Client: The target is Arabidopsis thaliana VPS28-1: MEVKLWNDKREREMYENFAELYAIIKATEKLEKAYIRDLISPSEYETECQKLIVHFKTLSASLKDMVPNIERFAETYKMDCSAAVYRLVTSGVPATVEHRAAASASTSSSASVVAECVQNFITSMDSLKLNMVAVDQVYPLLSDLSASLNKLSILPPDFEGKIKMKEWLLRLSKMGASDELTEQQARQLHFDLESSYNSFMAALPNAGN

The starting antibody Fv is: VH: QVQLVQSGAEVKKPGASVKVSCKASGYTFTRYGINWVRQAPGQGLEWMGWISAYEGYTDYAQKVQGRVTMTADTSTSTAYMDLRSLRSDDTAVYYCARDRGFLPYYGMDVWGQGTTVTVSS VL: DIVMTQTPLSLSVTPGQPASISCKSSQSLLHRDGKTYLYWYLQKPGQPPQLLIYEVSNRFSGVPDRFSGSGSGTDFTLKISRVEAEDVGIYYCMQSIKLPLTFGQGTKVEIK

Predicted structure:
Amino acid sequence: MEVKLWNDKREREMYENFAELYAIIKATEKLEKAYIRDLISPSEYETECQKLIVHFKTLSASLKDMVPNIERFAETYKMDCSAAVYRLVTSGVPATVEHRAAASASTSSSASVVAECVQNFITSMDSLKLNMVAVDQVYPLLSDLSASLNKLSILPPDFEGKIKMKEWLLRLSKMGASDELTEQQARQLHFDLESSYNSFMAALPNAGN
Amino acid sequence: QVQLVQSGAEVKKPGASVKVSCKASGYTFTRYGINWVRQAPGQGLEWMGWISAYEGYTDYAQKVQGRVTMTADTSTSTAYMDLRSLRSDDTAVYYCARDRGFLPYYGMDVWGQGTTVTVSS
Amino acid sequence: DIVMTQTPLSLSVTPGQPASISCKSSQSLLHRDGKTYLYWYLQKPGQPPQLLIYEVSNRFSGVPDRFSGSGSGTDFTLKISRVEAEDVGIYYCMQSIKLPLTFGQGTKVEIK
């Protein structure tokens, strides 16, 4: 016969996540529109979009029972957020990443895959310099880097960068989304990224040719 | 047991209003949406609208938009449908029905007994 | 609005014989989530409707296995393998791919 505070607390937490889901979809729509209209740089866009995507995944998982389909949610509340729904639900990656992947698939040129790898290395290292050390911030960056390295056939399967990034991705997958790398972990990741980048550049044929 | 119990039959004149109640029991009221469906004598089923039992968000059928207000009282687990400016073609049995999900897409698994509203001069 | 069209509108069946009801929608009921948002209800005389089949082919709790649903896209069928006296009533299909929710006209099933 007691009022169960955990029931009320649990229900309130679910509804707070519900409101935050609405806000993330709206924010993603505005970000997508800003990017299309050249109001934000591709680098700033990609960074912010990845943050929203990671946060969205956590919220949608916690709300799976009430909102099994995000498109139906957006339809019901008349959000007019088709770009956000595509980005968050269908694509799962920023538009810049999606475009690079499509370009690589449509060309057989190693040069465009090499450029993608370089961009992913630099984005990851720069993000760490900006103290973006939360798991939900770092994991997508390393995932993109690992994917781009795997596309480049001139790299052996045991290339140091492929191995190191896989090890980091596994480590991060065992942490919570909002957990942060310790200062020591962040320094080690930065070192591993730099070491892998130098090895990558050294493995390219005819450097400077 | 999961149950929806509606208020009793109403007889109204054209131009009046009616408010039908739908008391829910046996389940977490705020977890599932409530649809309102009516059936004119000898006719099929017509969806009137839906309400989120949690925050009170509504979606109304165009035919009744502007004349209907649906509300939910979470403290009493009761949904209400208020239909104004009644016309003779509003004569029908009015049902409340729980959706299987929070959003109105998953089928109506529990129905109230129906409330007969008769509009005659 | 999505129009739901049922055929036949009335059906007289000898007890123990099969019955089949067709439902056609004016638009596909398949959503990108992979689900098809089509439902069947039975309204027995003097009762509110009751859910029979959800998402094309899934029998709701307590519904006898003589009821089966099938179909895809815009064409759907409810079958009753052996009609019994308790199956008398009006059968409705409903779509929920898009608001407003819309029902077919109903198919009255009677025992002759």

Where do they meet?

Consultant: On a mostly helical site, where target Tyr15, Phe18, Met66, Phe73 and Tyr77 lie among charged residues such as Glu11, Glu71, Arg72 and Lys78. All structures and outcomes here are predicted, not measured. HC and LC mark the antibody's heavy and light chain residues, numbered sequentially along each chain.

Client: Does asparagine in place of HC Glu55, with serine in place of LC Arg32, compromise recognition?

Consultant: Yes, predicted recognition suffers, so the start remains our baseline. In CDR-H2, asparagine keeps the hydrogen bond to target Tyr77 but loses the packing. In CDR-L1, a salt bridge to target Glu71 becomes a hydrogen bond. Either loss could matter.

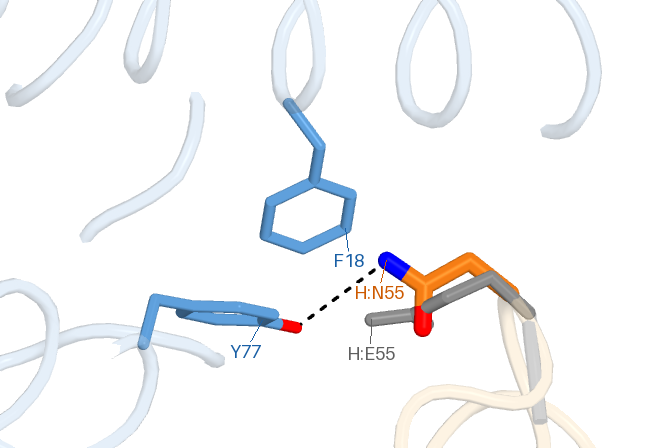
Asparagine (orange) in place of HC Glu55 (gray), with target Phe18 and Tyr77 (blue). Here and below, any dashes link polar atoms that lie close in one sampled model; some don't hold up in repeat predictions, and the text doesn't count them.

Client: Is the variant with tryptophan in place of HC Tyr57 and serine in place of LC Arg32 stronger or weaker?

Consultant: Slightly weaker, as modelled, so the baseline stays. Tryptophan still rests against target Tyr77 and adds a hydrogen bond to the Thr76 backbone, while serine again gives up the Glu71 salt bridge. Their effects can't be separated.

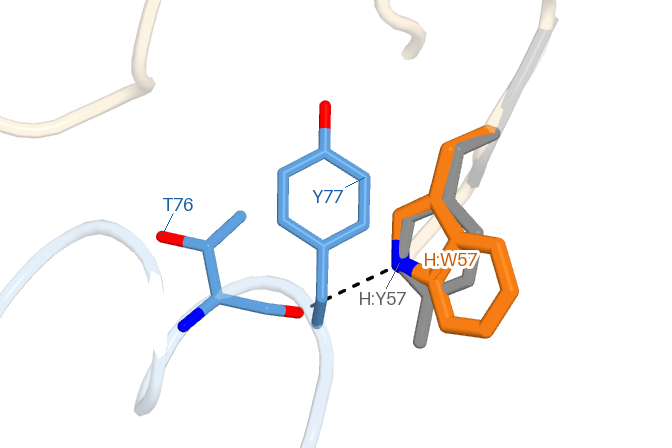
Tryptophan in place of HC Tyr57, old binder overlaid, with target Thr76 and Tyr77.

Client: With lysine in place of HC Thr30, isoleucine in place of HC Tyr54 and serine in place of LC Arg32, would you call the result stronger or weaker?

Consultant: Stronger, by prediction, and all three changes enter the baseline. Lysine in CDR-H1 turns a hydrogen bond with target Glu11 into a salt bridge and touches Met14. Isoleucine in CDR-H2 meets target Met14 and Phe18 as well as Tyr15. Charge pairing and broader hydrophobic contact plausibly help, though neither is isolated.

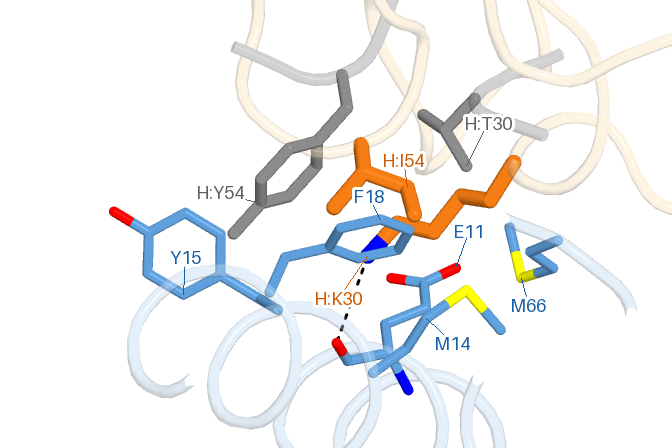
Lysine and isoleucine in place of HC Thr30 and Tyr54, with target Glu11, Met14, Tyr15 and Phe18.

Client: Does tryptophan in place of HC Ile54, with glutamate in place of HC Tyr105, improve affinity?

Consultant: No, computed affinity is steady, and neither is kept. Tryptophan extends to target Met66. Glutamate in CDR-H3 trades a hydrogen bond with target Thr76 for a salt bridge with Arg72. Gains and losses may cancel.

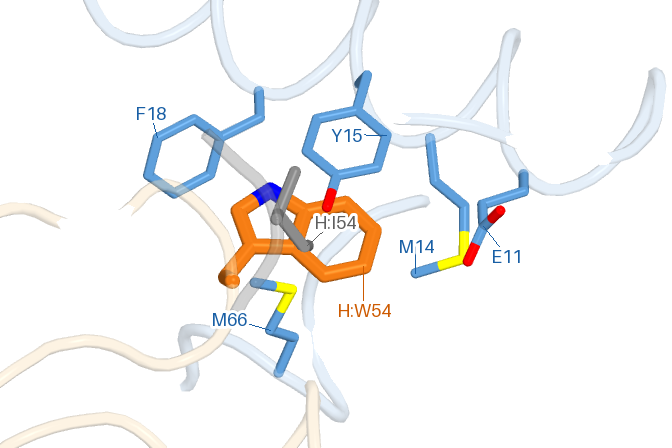
Tryptophan in place of HC Ile54, with target Met14, Tyr15, Phe18 and Met66.

Client: Characterise the outcome of leucine in place of HC Ile54 and lysine in place of HC Gly101.

Consultant: Predicted binding is severely impaired, and the baseline stands. No reliable pose emerges, so contacts can't explain it. The glycine has no consistent target contact, but replacing it might distort CDR-H3.

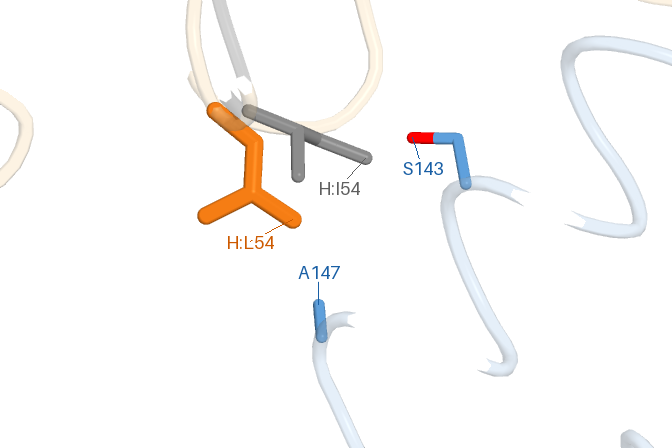
Leucine in place of HC Ile54, old binder overlaid on the new pose, with target Ser143 and Ala147.

Client: Is binding preserved with proline in place of HC Thr28 and leucine in place of HC Ile54?

Consultant: Yes, it's predicted to be essentially preserved, leaving the baseline unchanged. Proline in CDR-H1 makes no lasting contact, and leucine holds target Tyr15 and Phe18 while losing Met14. Since leucine is tolerated here, HC Lys101 is the likelier cause of the previous drop.

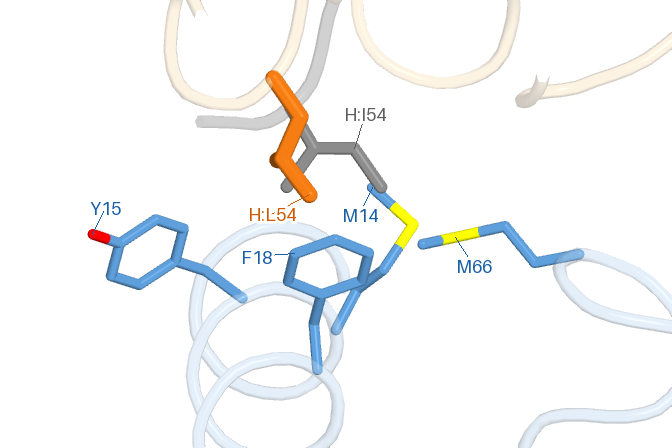
Leucine in place of HC Ile54, with target Met14, Tyr15, Phe18 and Met66.

Client: Does serine in place of HC Thr28, again with leucine in place of HC Ile54, compromise recognition?

Consultant: No, modelled recognition improves, and this becomes the baseline. Leucine makes the same contacts as in the proline variant, so the difference between those two points to position 28. Serine only grazes target Glu11, which hardly explains the gain.

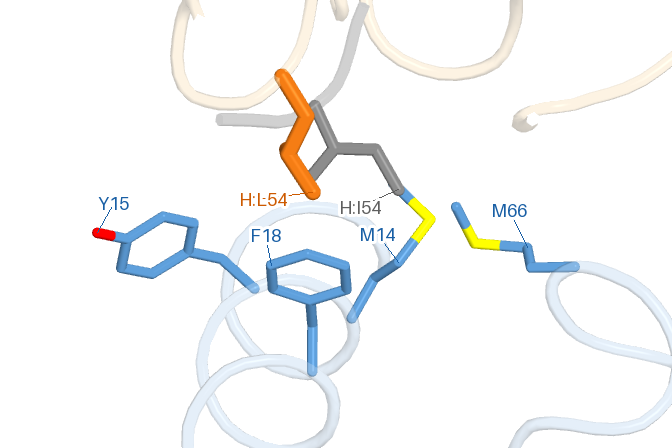
Leucine in place of HC Ile54, beside target Met14, Tyr15, Phe18 and Met66.

Client: Is the variant with threonine in place of HC Ser28, lysine in place of HC Gly56 and aspartate in place of LC Asn58 stronger or weaker?

Consultant: Neither; it's predicted about on par, and isn't carried forward. The faint touch on target Glu11 disappears, and none of the new residues engages the target consistently.

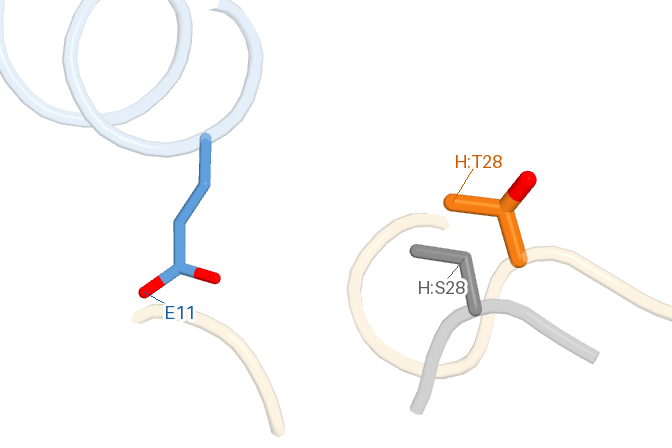
Threonine in place of HC Ser28, with target Glu11.

Client: With methionine in place of HC Leu54 and tryptophan in place of HC Tyr105, would you expect stronger or weaker binding?

Consultant: I'd expect comparable binding, so the baseline holds. Methionine exchanges target Phe18 for Met14 and Met66. Tryptophan spreads across target Arg72, Glu75 and Thr76, while LC Asp33 loses its hydrogen bond to target Asn69. The wider coverage brings no evident advantage.

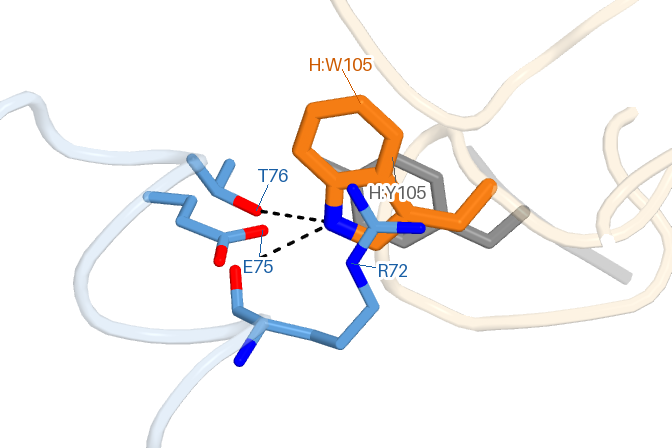
Tryptophan in place of HC Tyr105, with target Arg72, Glu75 and Thr76.

Client: Tell me whether glutamine in place of HC Tyr57, with leucine in place of HC Tyr106, improves affinity.

Consultant: No, predicted affinity drops sharply, and both tyrosines stay. In the baseline, HC Tyr57 lies against target Tyr77 and HC Tyr106 just brushes target Pro68. The variant has no dependable pose, so lost aromatic packing or loop support is only a guess.

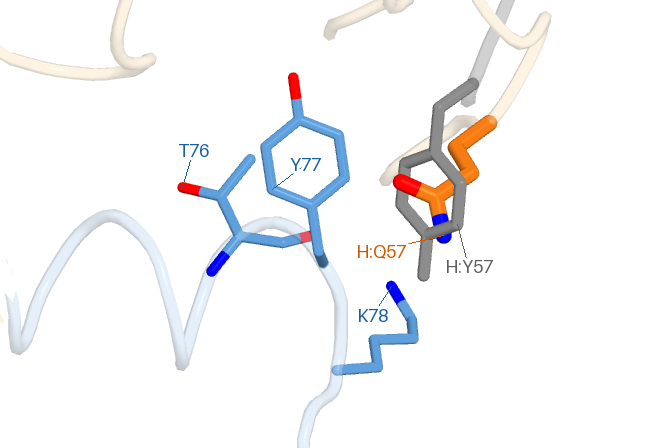
Glutamine in place of HC Tyr57, with target Thr76, Tyr77 and Lys78.

Client: Characterise the outcome of threonine in place of HC Ser28 and tyrosine in place of HC Val110.

Consultant: Slightly improved binding is predicted, making this the baseline. Neither new residue has a persistent target contact, although HC Leu54 now reaches target Met14. Any benefit is presumably indirect.

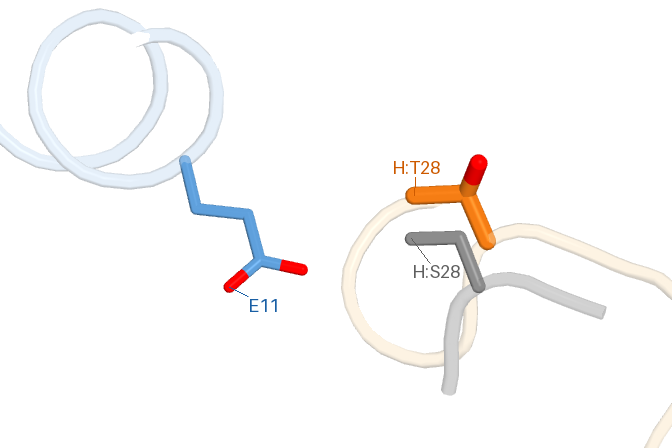
Threonine in place of HC Ser28, shown with target Glu11.

Client: Is binding preserved with histidine in place of HC Leu103?

Consultant: No, computed binding is greatly reduced, so leucine stays. This CDR-H3 leucine nestles against target Arg72, Phe73 and Thr76. Histidine leaves Arg72 and reaches Phe18 and Tyr77, hydrogen bonding to the latter. A polar ring probably suits this largely hydrophobic patch poorly, despite that bond.

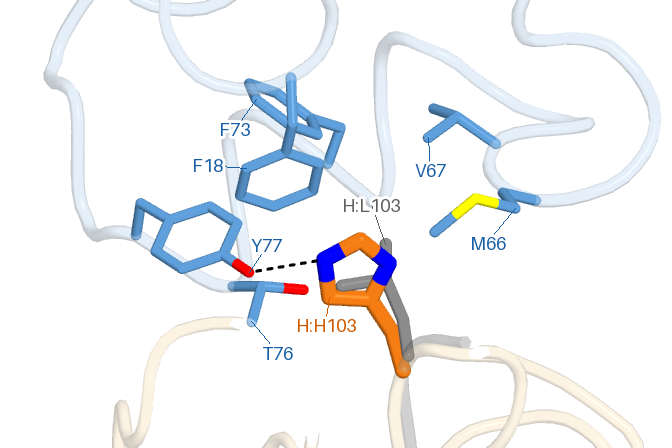
Histidine in place of HC Leu103, old binder overlaid, with target Phe18, Phe73, Thr76 and Tyr77.

Client: Does histidine in place of HC Tyr32, with valine in place of HC Tyr110, compromise recognition?

Consultant: No, predicted recognition is about the same, and the baseline is retained. Neither position holds the target before or after. That cautions against crediting HC Tyr110 alone for the earlier small gain.

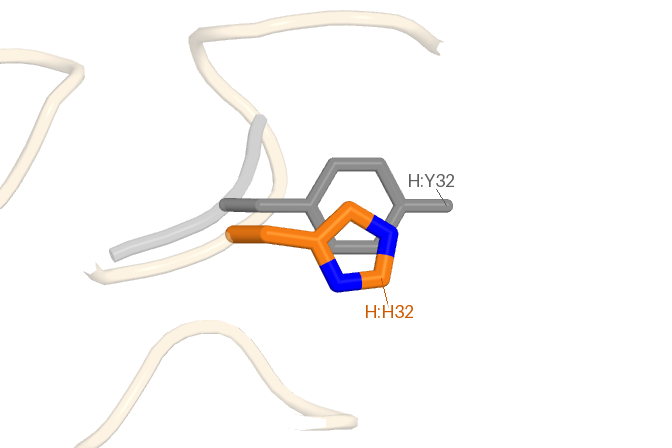
Histidine in place of HC Tyr32, with no target residue near enough to draw.

Client: Is the variant with methionine in place of HC Phe102 stronger or weaker?

Consultant: Far weaker, as modelled, so phenylalanine stays. Methionine still meets target Phe18 and Met66, even adding a backbone hydrogen bond to Met66. However, HC Lys30 loses its salt bridge to target Glu11, and LC Ser32 its hydrogen bond to target Glu71. The rigid ring may seat the whole antibody in a way a flexible chain cannot.

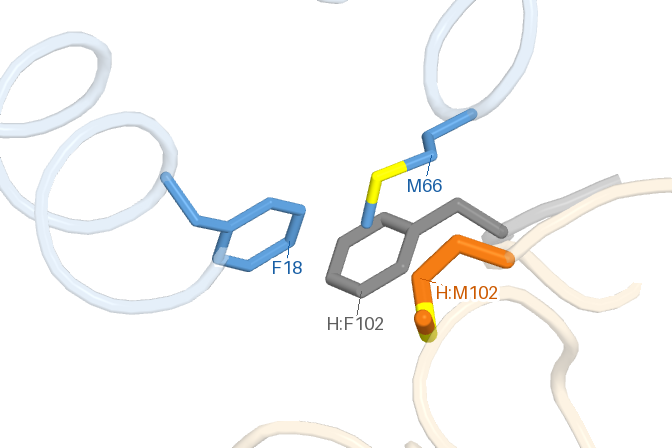
Methionine in place of HC Phe102, old binder overlaid, with target Phe18 and Met66.

Client: Which design is best overall?

Consultant: The one that differs from the start by HC Lys30, HC Leu54, HC Tyr110 and LC Ser32: VH: QVQLVQSGAEVKKPGASVKVSCKASGYTFKRYGINWVRQAPGQGLEWMGWISALEGYTDYAQKVQGRVTMTADTSTSTAYMDLRSLRSDDTAVYYCARDRGFLPYYGMDYWGQGTTVTVSS VL: DIVMTQTPLSLSVTPGQPASISCKSSQSLLHSDGKTYLYWYLQKPGQPPQLLIYEVSNRFSGVPDRFSGSGSGTDFTLKISRVEAEDVGIYYCMQSIKLPLTFGQGTKVEIK

It is predicted to bind far better than the start, with moderate confidence in its interface.

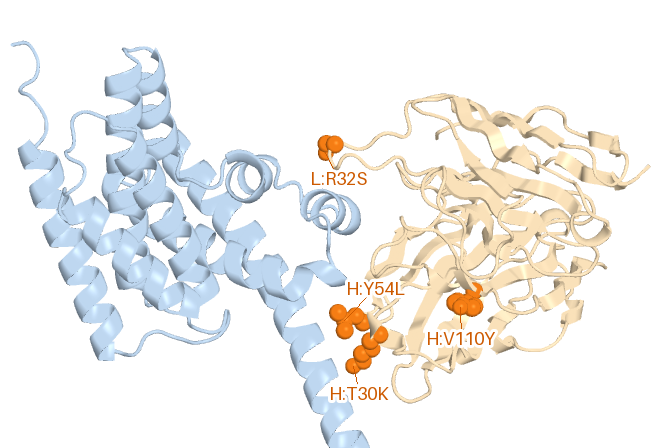
The final complex, target pale blue and binder pale orange, with side chains that differ from the start as orange spheres.

Client: What does this target want from a binder?

Consultant: The predictions favor a hydrophobic CDR-H3 centre: HC Phe102 against target Phe18 and Met66, and HC Leu103 against target Arg72, Phe73 and Thr76. Single changes support both.

Combined changes suggest a positive HC residue 30 beside target Glu11, a hydrophobic HC residue 54 of fairly adaptable size near target Tyr15, and HC Glu55 and Tyr57 around target Tyr77. HC position 105 appears tolerant, and LC position 32 can do without its salt bridge. The best design also retains HC Asp59 paired with target Lys78, and LC Ser96 and Ile97 bonded through their backbones to target Arg72.

The predictions discourage methionine at HC 102, histidine at HC 103, probably lysine at HC 101, and removing the rings at HC 57 and 106 together. An extra hydrogen bond is a poor reason to disturb that centre.